# Reading a nanobody's interface with RelE

The starting design is a 125-residue nanobody modelled against the addiction module toxin RelE from the Microgenomates group.

Target: MYEIILSPLAVKRYKRIGTKEQPKADRKIESLSNNPFIGKALSGEYKGRFSLRAWPLRIIYTIDREAQTVTIITINYRGSVYKN

Starting nanobody: QVQLVESGGGSVQAGGSLRLSCAASGQTSSLLYMGWFRQAPGKEREGVAALSPFADKTYYADSVKGRFTVSLDNAKNTVYLQMNSLKPEDTALYYCAATRSFIFGKLNAESYKYWGQGTQVTVSA

Computed backbone of the complex, before any changes:
Amino acid sequence: MYEIILSPLAVKRYKRIGTKEQPKADRKIESLSNNPFIGKALSGEYKGRFSLRAWPLRIIYTIDREAQTVTIITINYRGSVYKN
Amino acid sequence: QVQLVESGGGSVQAGGSLRLSCAASGQTSSLLYMGWFRQAPGKEREGVAALSPFADKTYYADSVKGRFTVSLDNAKNTVYLQMNSLKPEDTALYYCAATRSFIFGKLNAESYKYWGQGTQVTVSA
Repeated sequence: MYEIILSPLAVKRYKRIGTKEQPKADRKIESLSNNPFIGKALSGEYKGRFSLRAWPLRIIYTIDREAQTVTIITINYRGSVYKN
Repeated sequence: QVQLVESGGGSVQAGGSLRLSCAASGQTSSLLYMGWFRQAPGKEREGVAALSPFADKTYYADSVKGRFTVSLDNAKNTVYLQMNSLKPEDTALYYCAATRSFIFGKLNAESYKYWGQGTQVTVSA
């Protein structure tokens, strides 16, 4: 299983999502611990990152296979741009 | 590295109260969860209470709900366990634990990386 780390931005964003949405995020983050390759690989300026949908949220993350870690970069509402 | 030091243990009669403290030092800003575990002689270590400051949530074992309260003083990097209505069954060595990982079993000892040395709580009938 992969260890899940939250970036400082992801911690900040997680606090801002509502209590209704946090359980949805948790379930999707748990699925990444089991298999981090279920998300969609991003391209362009976001190459090396992955996206997983947790309607109405998107989870942006990276994978380190050697360390067996997943780093959650940010959690955004659907339609947000990839920036802070 | 993170270091955890418990204090506040002692002996009390059933029905009494105690407050445990866990002072955290080192790289504490990366911690996501902090919690309390206990181990009675001859038994496995079990989760008692935990908190997630980033999610503003607390978690309790069923056996302590309504009697124990976990809290955090961010300014002092200190986690507390207020134990009320103590029972002889609460007698154990109490450990503070913490982790920087996002975890799913909040009261699962295997999920926690940093551990204190423990403080003894003894509740007499």

Numbering runs sequentially along each chain and follows no antibody scheme. In the binder's CDR3, Phe102 makes a backbone-to-backbone hydrogen bond with Ile4 in a target strand, while Ser101 hydrogen-bonds to the target's Glu3 and Phe104 rests against its Ile29, Glu30 and Ser33. From CDR2, Phe54 and Ala55 meet a target helix at Tyr14.

Every structure and binding effect described here is calculated, not measured. Each mutant carries replacements in the binder and is compared with the parent, the best design up to that point.

## 1. L32G and N108S

Leu32, in CDR1, grazes the target's Leu6 and Val11, while Asn108, in CDR3, has no lasting contact. What follows from shrinking both?

Prediction: The mutant is strongly disfavored by the calculation and has no reliable pose. Glycine may remove support beneath the loops, though the two replacements cannot be judged separately.

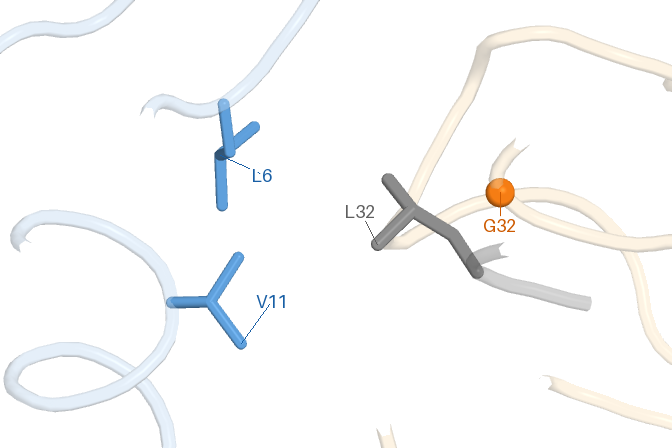
L32G near the target's Leu6 and Val11, with the old side chain gray, the new one orange and target residues blue. Only one of the repeated predictions is pictured each time, with dashes for its possible hydrogen bonds; the text counts only contacts that most of the models share.

## 2. S101K and F102L

Ser101 hydrogen-bonds to the target's Glu3, and Phe102 lies against its Ile4, Leu6, Tyr14 and Ile29. How do lysine and leucine serve here?

Prediction: They come out far behind, with no dependable placement on the target. Lysine could in principle pair with Glu3, but leucine may fill the hydrophobic patch less well than a ring.

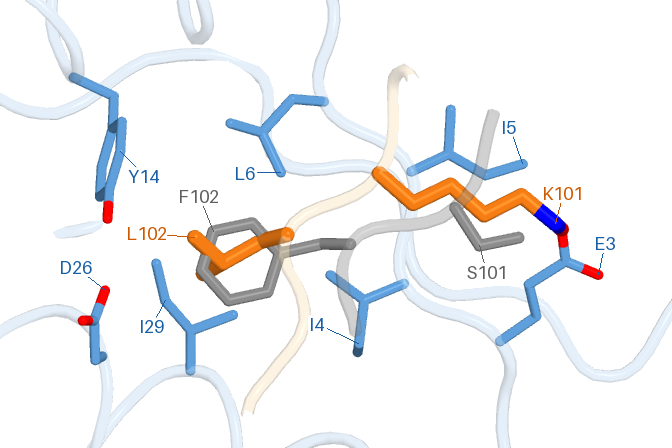
S101K and F102L beside the target's Glu3, Ile4, Leu6, Tyr14 and Ile29.

## 3. A55L and F102I

Ala55 touches the target's Tyr14, and Phe102 covers the patch beside it. What do two branched hydrophobic side chains offer?

Prediction: The calculation strongly disfavors the pair and settles on no pose. Leucine may crowd Tyr14, or isoleucine may be the wrong shape for the patch.

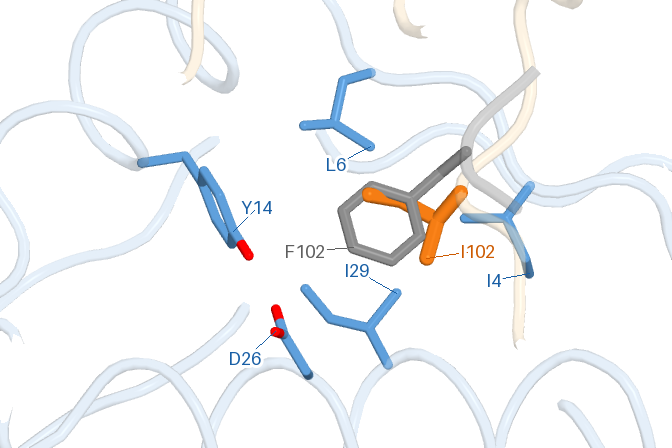
F102I among the target's Ile4, Leu6, Tyr14, Asp26 and Ile29.

## 4. S101L

Ser101 both touches and hydrogen-bonds to the target's Glu3. What happens when leucine takes its place?

Prediction: This mutant comes out ahead and becomes the parent. Leu101 lies against Glu3, the binder's Lys113 gains a salt bridge to that glutamate, and Phe104 reaches the target's Ile4. Leucine probably covers the nonpolar stem of Glu3 while leaving its charged tip to the lysine.

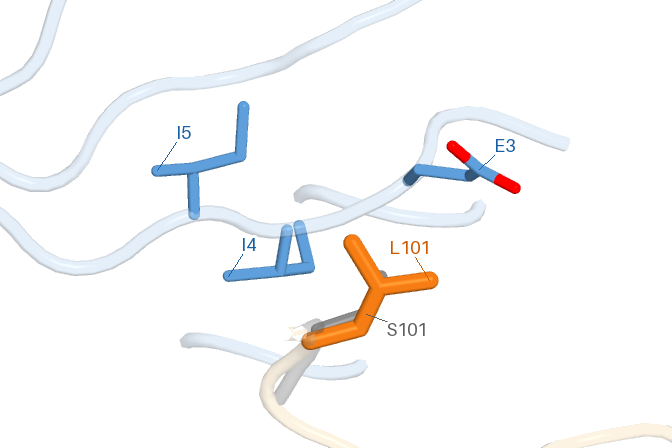
S101L beside the target's Glu3, Ile4 and Ile5.

## 5. A55D and L101F

Ala55 rests on the target's Tyr14, and Leu101 on its Glu3. How does the interface respond to an acid at the first position and a ring at the second?

Prediction: The mutant falls far behind, without a trustworthy pose. Burying a charge against Tyr14 could be costly, as could extra bulk beside the strand.

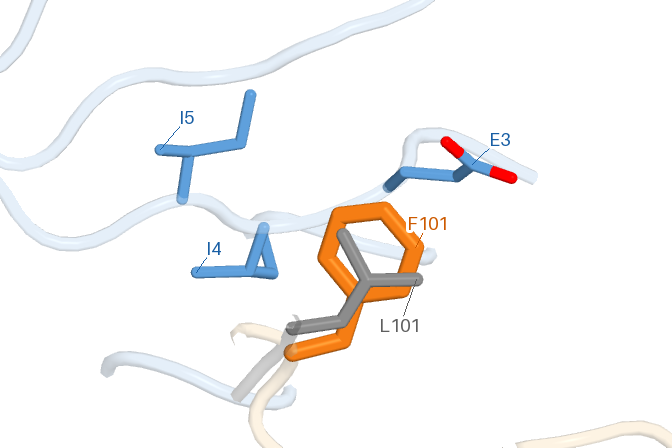
L101F next to the target's Glu3, Ile4 and Ile5.

## 6. L32F

In this parent, Leu32 only brushes the target's Val11. What does a larger, aromatic side chain do?

Prediction: Phenylalanine is heavily disfavored, and no convincing complex forms. Leucine's faint contact does not explain this, but a ring may disturb the packing of the binder's own loops.

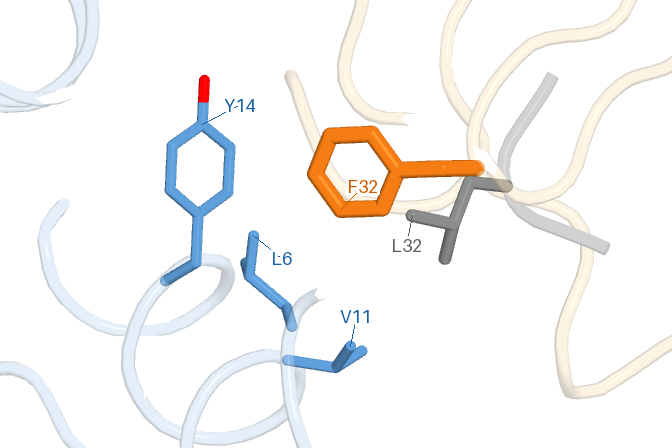
L32F near the target's Leu6, Val11 and Tyr14.

## 7. L32W

The starting point is again Leu32 and its light contact with the target's Val11. How does tryptophan's double ring fare?

Prediction: It comes out far behind leucine and leaves the pose uncertain. A weak contact with the target evidently need not mean spare room.

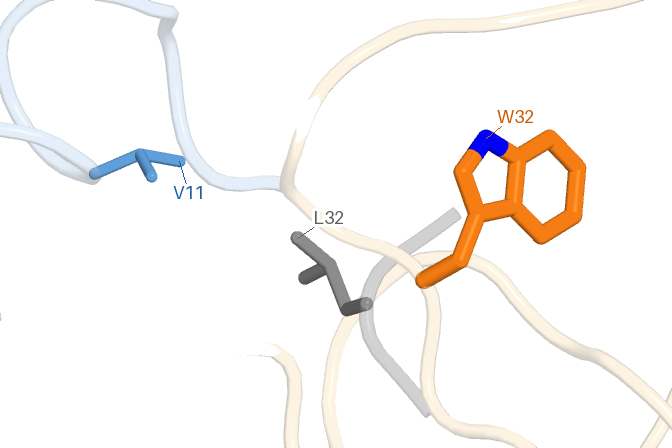
L32W laid onto the parent's pose, with the target's Val11.

## 8. F54W and F102L

Phe54 lies across the target's Val11, Tyr14 and Lys15, while Phe102 meets its Ile4, Leu6, Tyr14, Asp26 and Ile29. What if one grows and the other shrinks?

Prediction: The calculation strongly disfavors the combination and cannot place it reliably. F102L is shared with mutant 2, which casts suspicion on it, although tryptophan may also fit poorly.

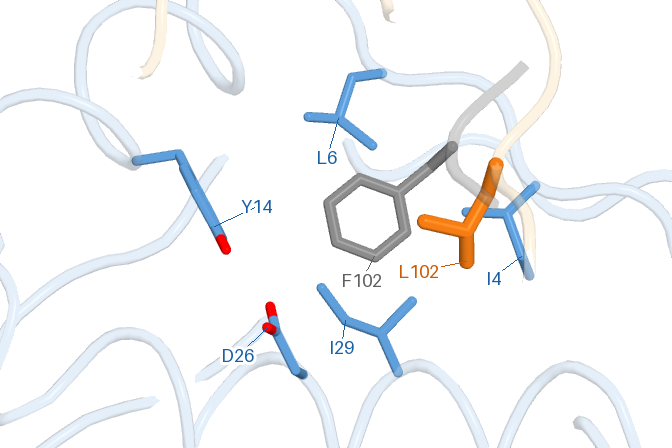
F102L laid onto the parent's pose, among the target's Ile4, Leu6, Tyr14, Asp26 and Ile29.

## 9. F54V

Phe54 spans Val11, Tyr14 and Lys15 on the target helix. How does a compact hydrophobic residue compare?

Prediction: Valine ends up far behind. It still touches Tyr14 and Lys15 but misses Val11, and the binder's Ala55 loses Tyr14. The ring's breadth probably helps seat CDR2 on the helix.

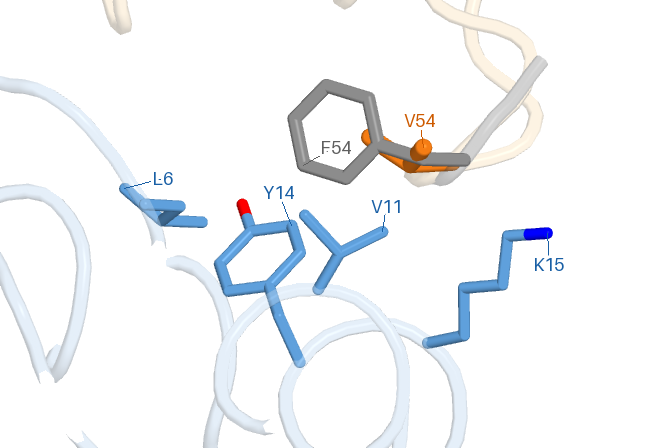
F54V facing the target's Leu6, Val11, Tyr14 and Lys15.

## 10. S29D, R100K and F104K

Ser29 and Arg100 have no persistent contact with the target, whereas Phe104 touches its Ile4, Ile29, Glu30 and Ser33. What comes of putting an aspartate and two lysines here?

Prediction: The calculation favors this mutant, and all three replacements pass into the new parent. Lys104 lies against the target's Glu30, Lys100 grazes its Ile4, and Asp29 stays clear. Leu32 now rests on the target's Leu6, although Phe54 loses Val11 and Lys15, and Phe102 loses Tyr14.

A positive side chain plausibly suits the acidic surroundings of Glu30, but no single replacement can take the credit.

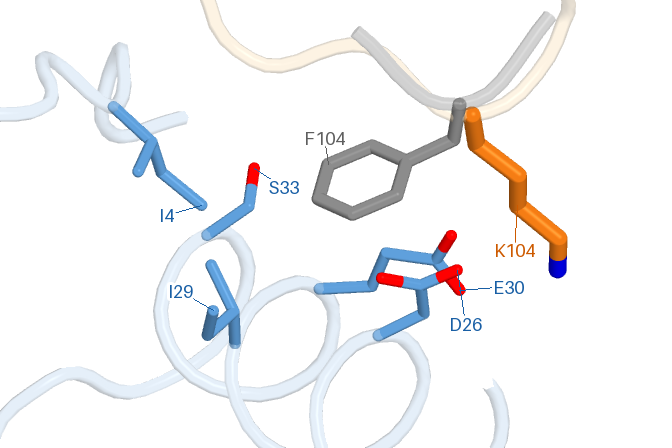
F104K beside the target's Ile4, Asp26, Ile29, Glu30 and Ser33.

## 11. I103L, K104R and K113R

Ile103 skims the target's Glu30, Lys104 rests on it, and Lys113 forms a salt bridge with its Glu3. What is the effect of three conservative replacements?

Prediction: Together they are strongly disfavored. Arg113 keeps the salt bridge and Phe54 regains the target's Lys15, but Leu103 has no steady contact and Arg104 only grazes Glu30, Ser33 and Asn34. Looser packing around Glu30 may be responsible, despite the unchanged charge.

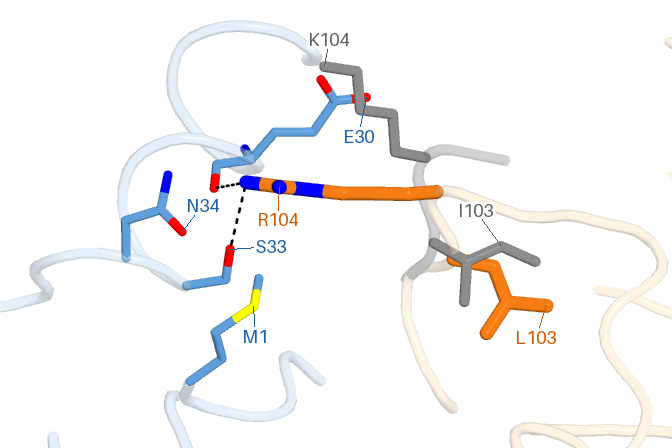
I103L and K104R near the target's Glu30, Ser33 and Asn34.

## 12. F102M

Phe102 bonds through its backbone to the target's Ile4 and also touches Leu6, Asp26, Ile29 and Glu30. How does flexible methionine do in this space?

Prediction: Methionine comes out far behind, with no credible pose. This replacement stands alone, so it suggests that the patch needs a flat, rigid ring, in keeping with the earlier leucine and isoleucine mutants.

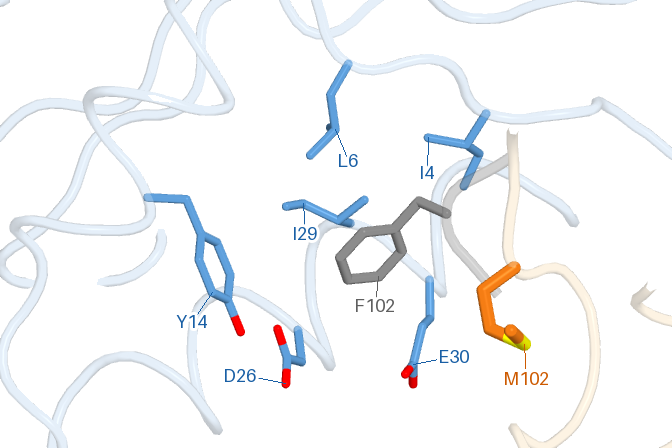
F102M laid onto the parent's pose, among the target's Ile4, Leu6, Tyr14, Asp26, Ile29 and Glu30.

## 13. A55Y and K104R

Ala55 sits against the target's Tyr14, and Lys104 against its Glu30. What happens when both grow?

Prediction: The mutant is sharply disfavored and finds no settled position. Arg104 still allowed a pose in mutant 11, so crowding by Tyr55 is a reasonable but unproven suspect.

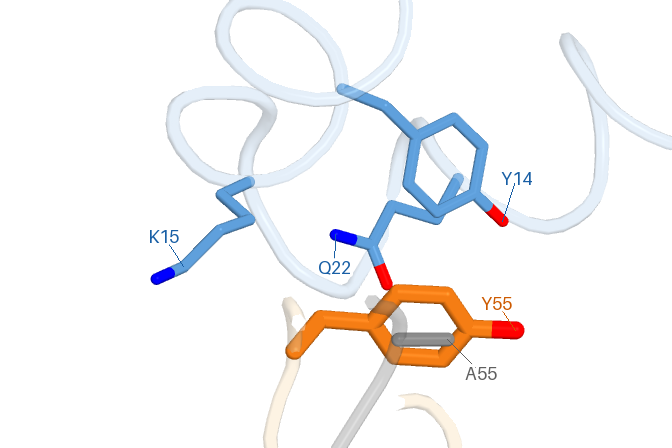
A55Y near the target's Tyr14, Lys15 and Gln22.

## 14. F54Y and K100Q

Phe54 now touches the target's Leu6 and Tyr14, and Lys100 just reaches its Ile4. What follows from adding a hydroxyl and removing a charge?

Prediction: This pair trails the parent by a wide margin. Tyr54 meets the target's Val11 and Lys15 instead, Ala55 loses Tyr14, and Gln100 has no lasting contact. The hydroxyl may shift CDR2 away from Tyr14, though the lost charge could also matter.

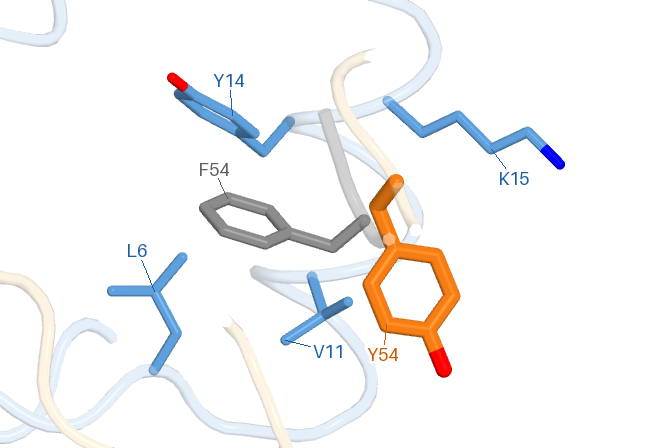
F54Y facing the target's Leu6, Val11, Tyr14 and Lys15.

## 15. L32H

Leu32 rests on the target's Leu6. How does histidine, a smaller and more polar ring than phenylalanine, fare here?

Prediction: The calculation strongly disfavors it and yields no firm pose. With three different rings each failing alone, this position seems to need leucine's aliphatic shape.

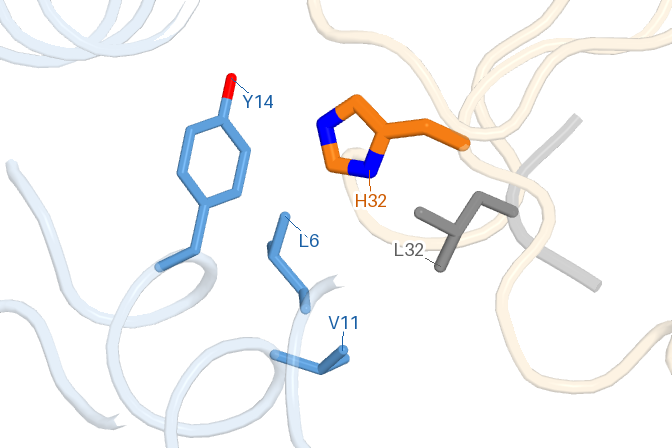
L32H near the target's Leu6, Val11 and Tyr14.

## 16. K57A and L101T

Lys57, in CDR2, lightly touches the target's Gln22, and Leu101 covers its Glu3. What does shortening both do?

Prediction: The mutant lands far behind, with no dependable pose. Threonine may give up leucine's cover of Glu3, and alanine removes a positive charge facing the target. Either could contribute.

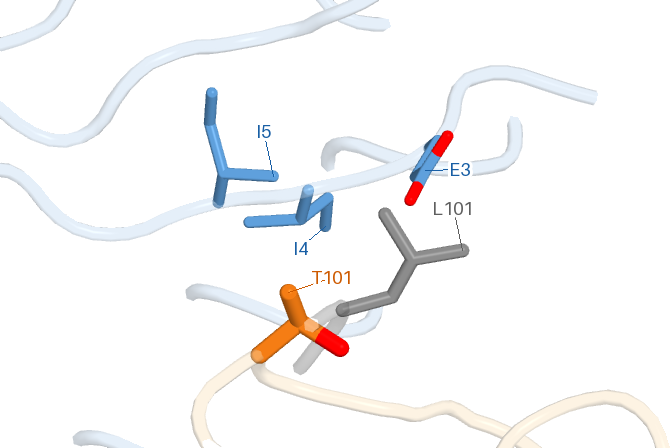
L101T beside the target's Glu3, Ile4 and Ile5.

## 17. S30G and P53T

Ser30, in CDR1, makes no steady contact, and Pro53, in CDR2, grazes the target's Lys15. What comes of glycine and threonine in these loops?

Prediction: The mutant is favored, and both replacements are kept. Neither new residue holds a contact with the target, but the binder's Lys57 gains a hydrogen bond to the target's Tyr14. Added backbone freedom may let the loops settle, although the contacts cannot say which replacement matters.

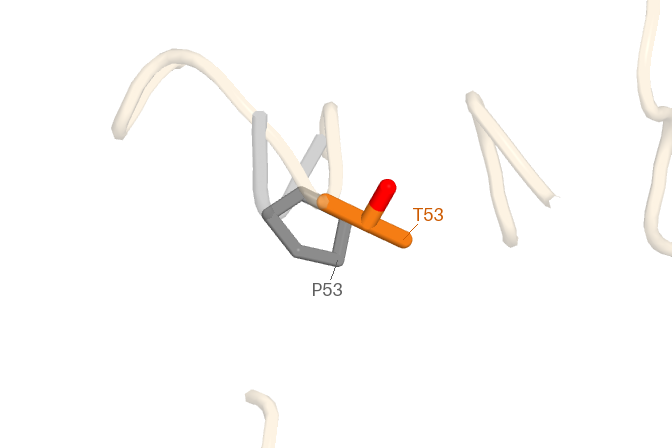
P53T, with no target residue close enough to be drawn.

## What this target wants

Mutant 17 is the best design overall, carrying S29D, S30G, P53T, R100K, S101L and F104K. It comes out far ahead of the start in the prediction, with a confidently modelled interface.

Final nanobody: QVQLVESGGGSVQAGGSLRLSCAASGQTDGLLYMGWFRQAPGKEREGVAALSTFADKTYYADSVKGRFTVSLDNAKNTVYLQMNSLKPEDTALYYCAATKLFIKGKLNAESYKYWGQGTQVTVSA

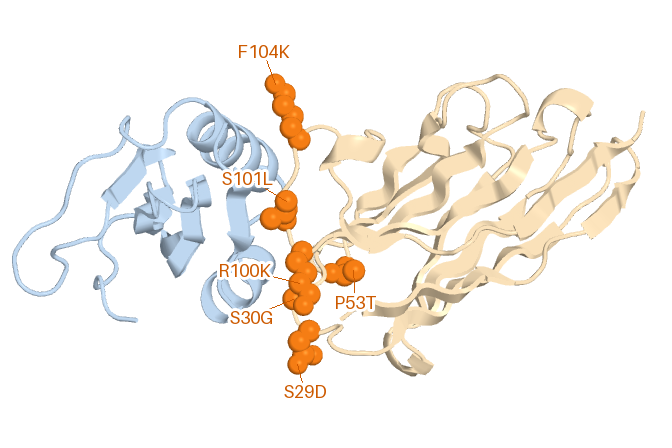
The final complex, with the target pale blue, the binder pale orange and side chains that differ from the start as orange spheres.

The predictions favor a hydrophobic center built on the binder's Phe102, which bonds to the backbone of the target's Ile4 and lies against Leu6, Asp26, Ile29 and Glu30. Around it, they favor leucine at binder position 32 against Leu6, leucine at 101 against Glu3, and phenylalanine at 54 with a small alanine at 55 against Tyr14.

At the rim, the favored design answers the target's acids with lysines. Lys113 forms a salt bridge with Glu3, Lys106 forms one with Glu30, and Lys104 rests on that same glutamate. Lys57 pairs with Asp26 while hydrogen-bonding to Tyr14. None of these lysines is tested alone.

The calculations argue most directly against rings at binder position 32, valine at 54 and methionine at 102. Mutants with other replacements at 54 or 102, larger or charged residues at 55, or arginine at 104 are also disfavored, though always with another change present. At the center of this site, the predictions favor a close match of shape over hydrophobicity or size alone.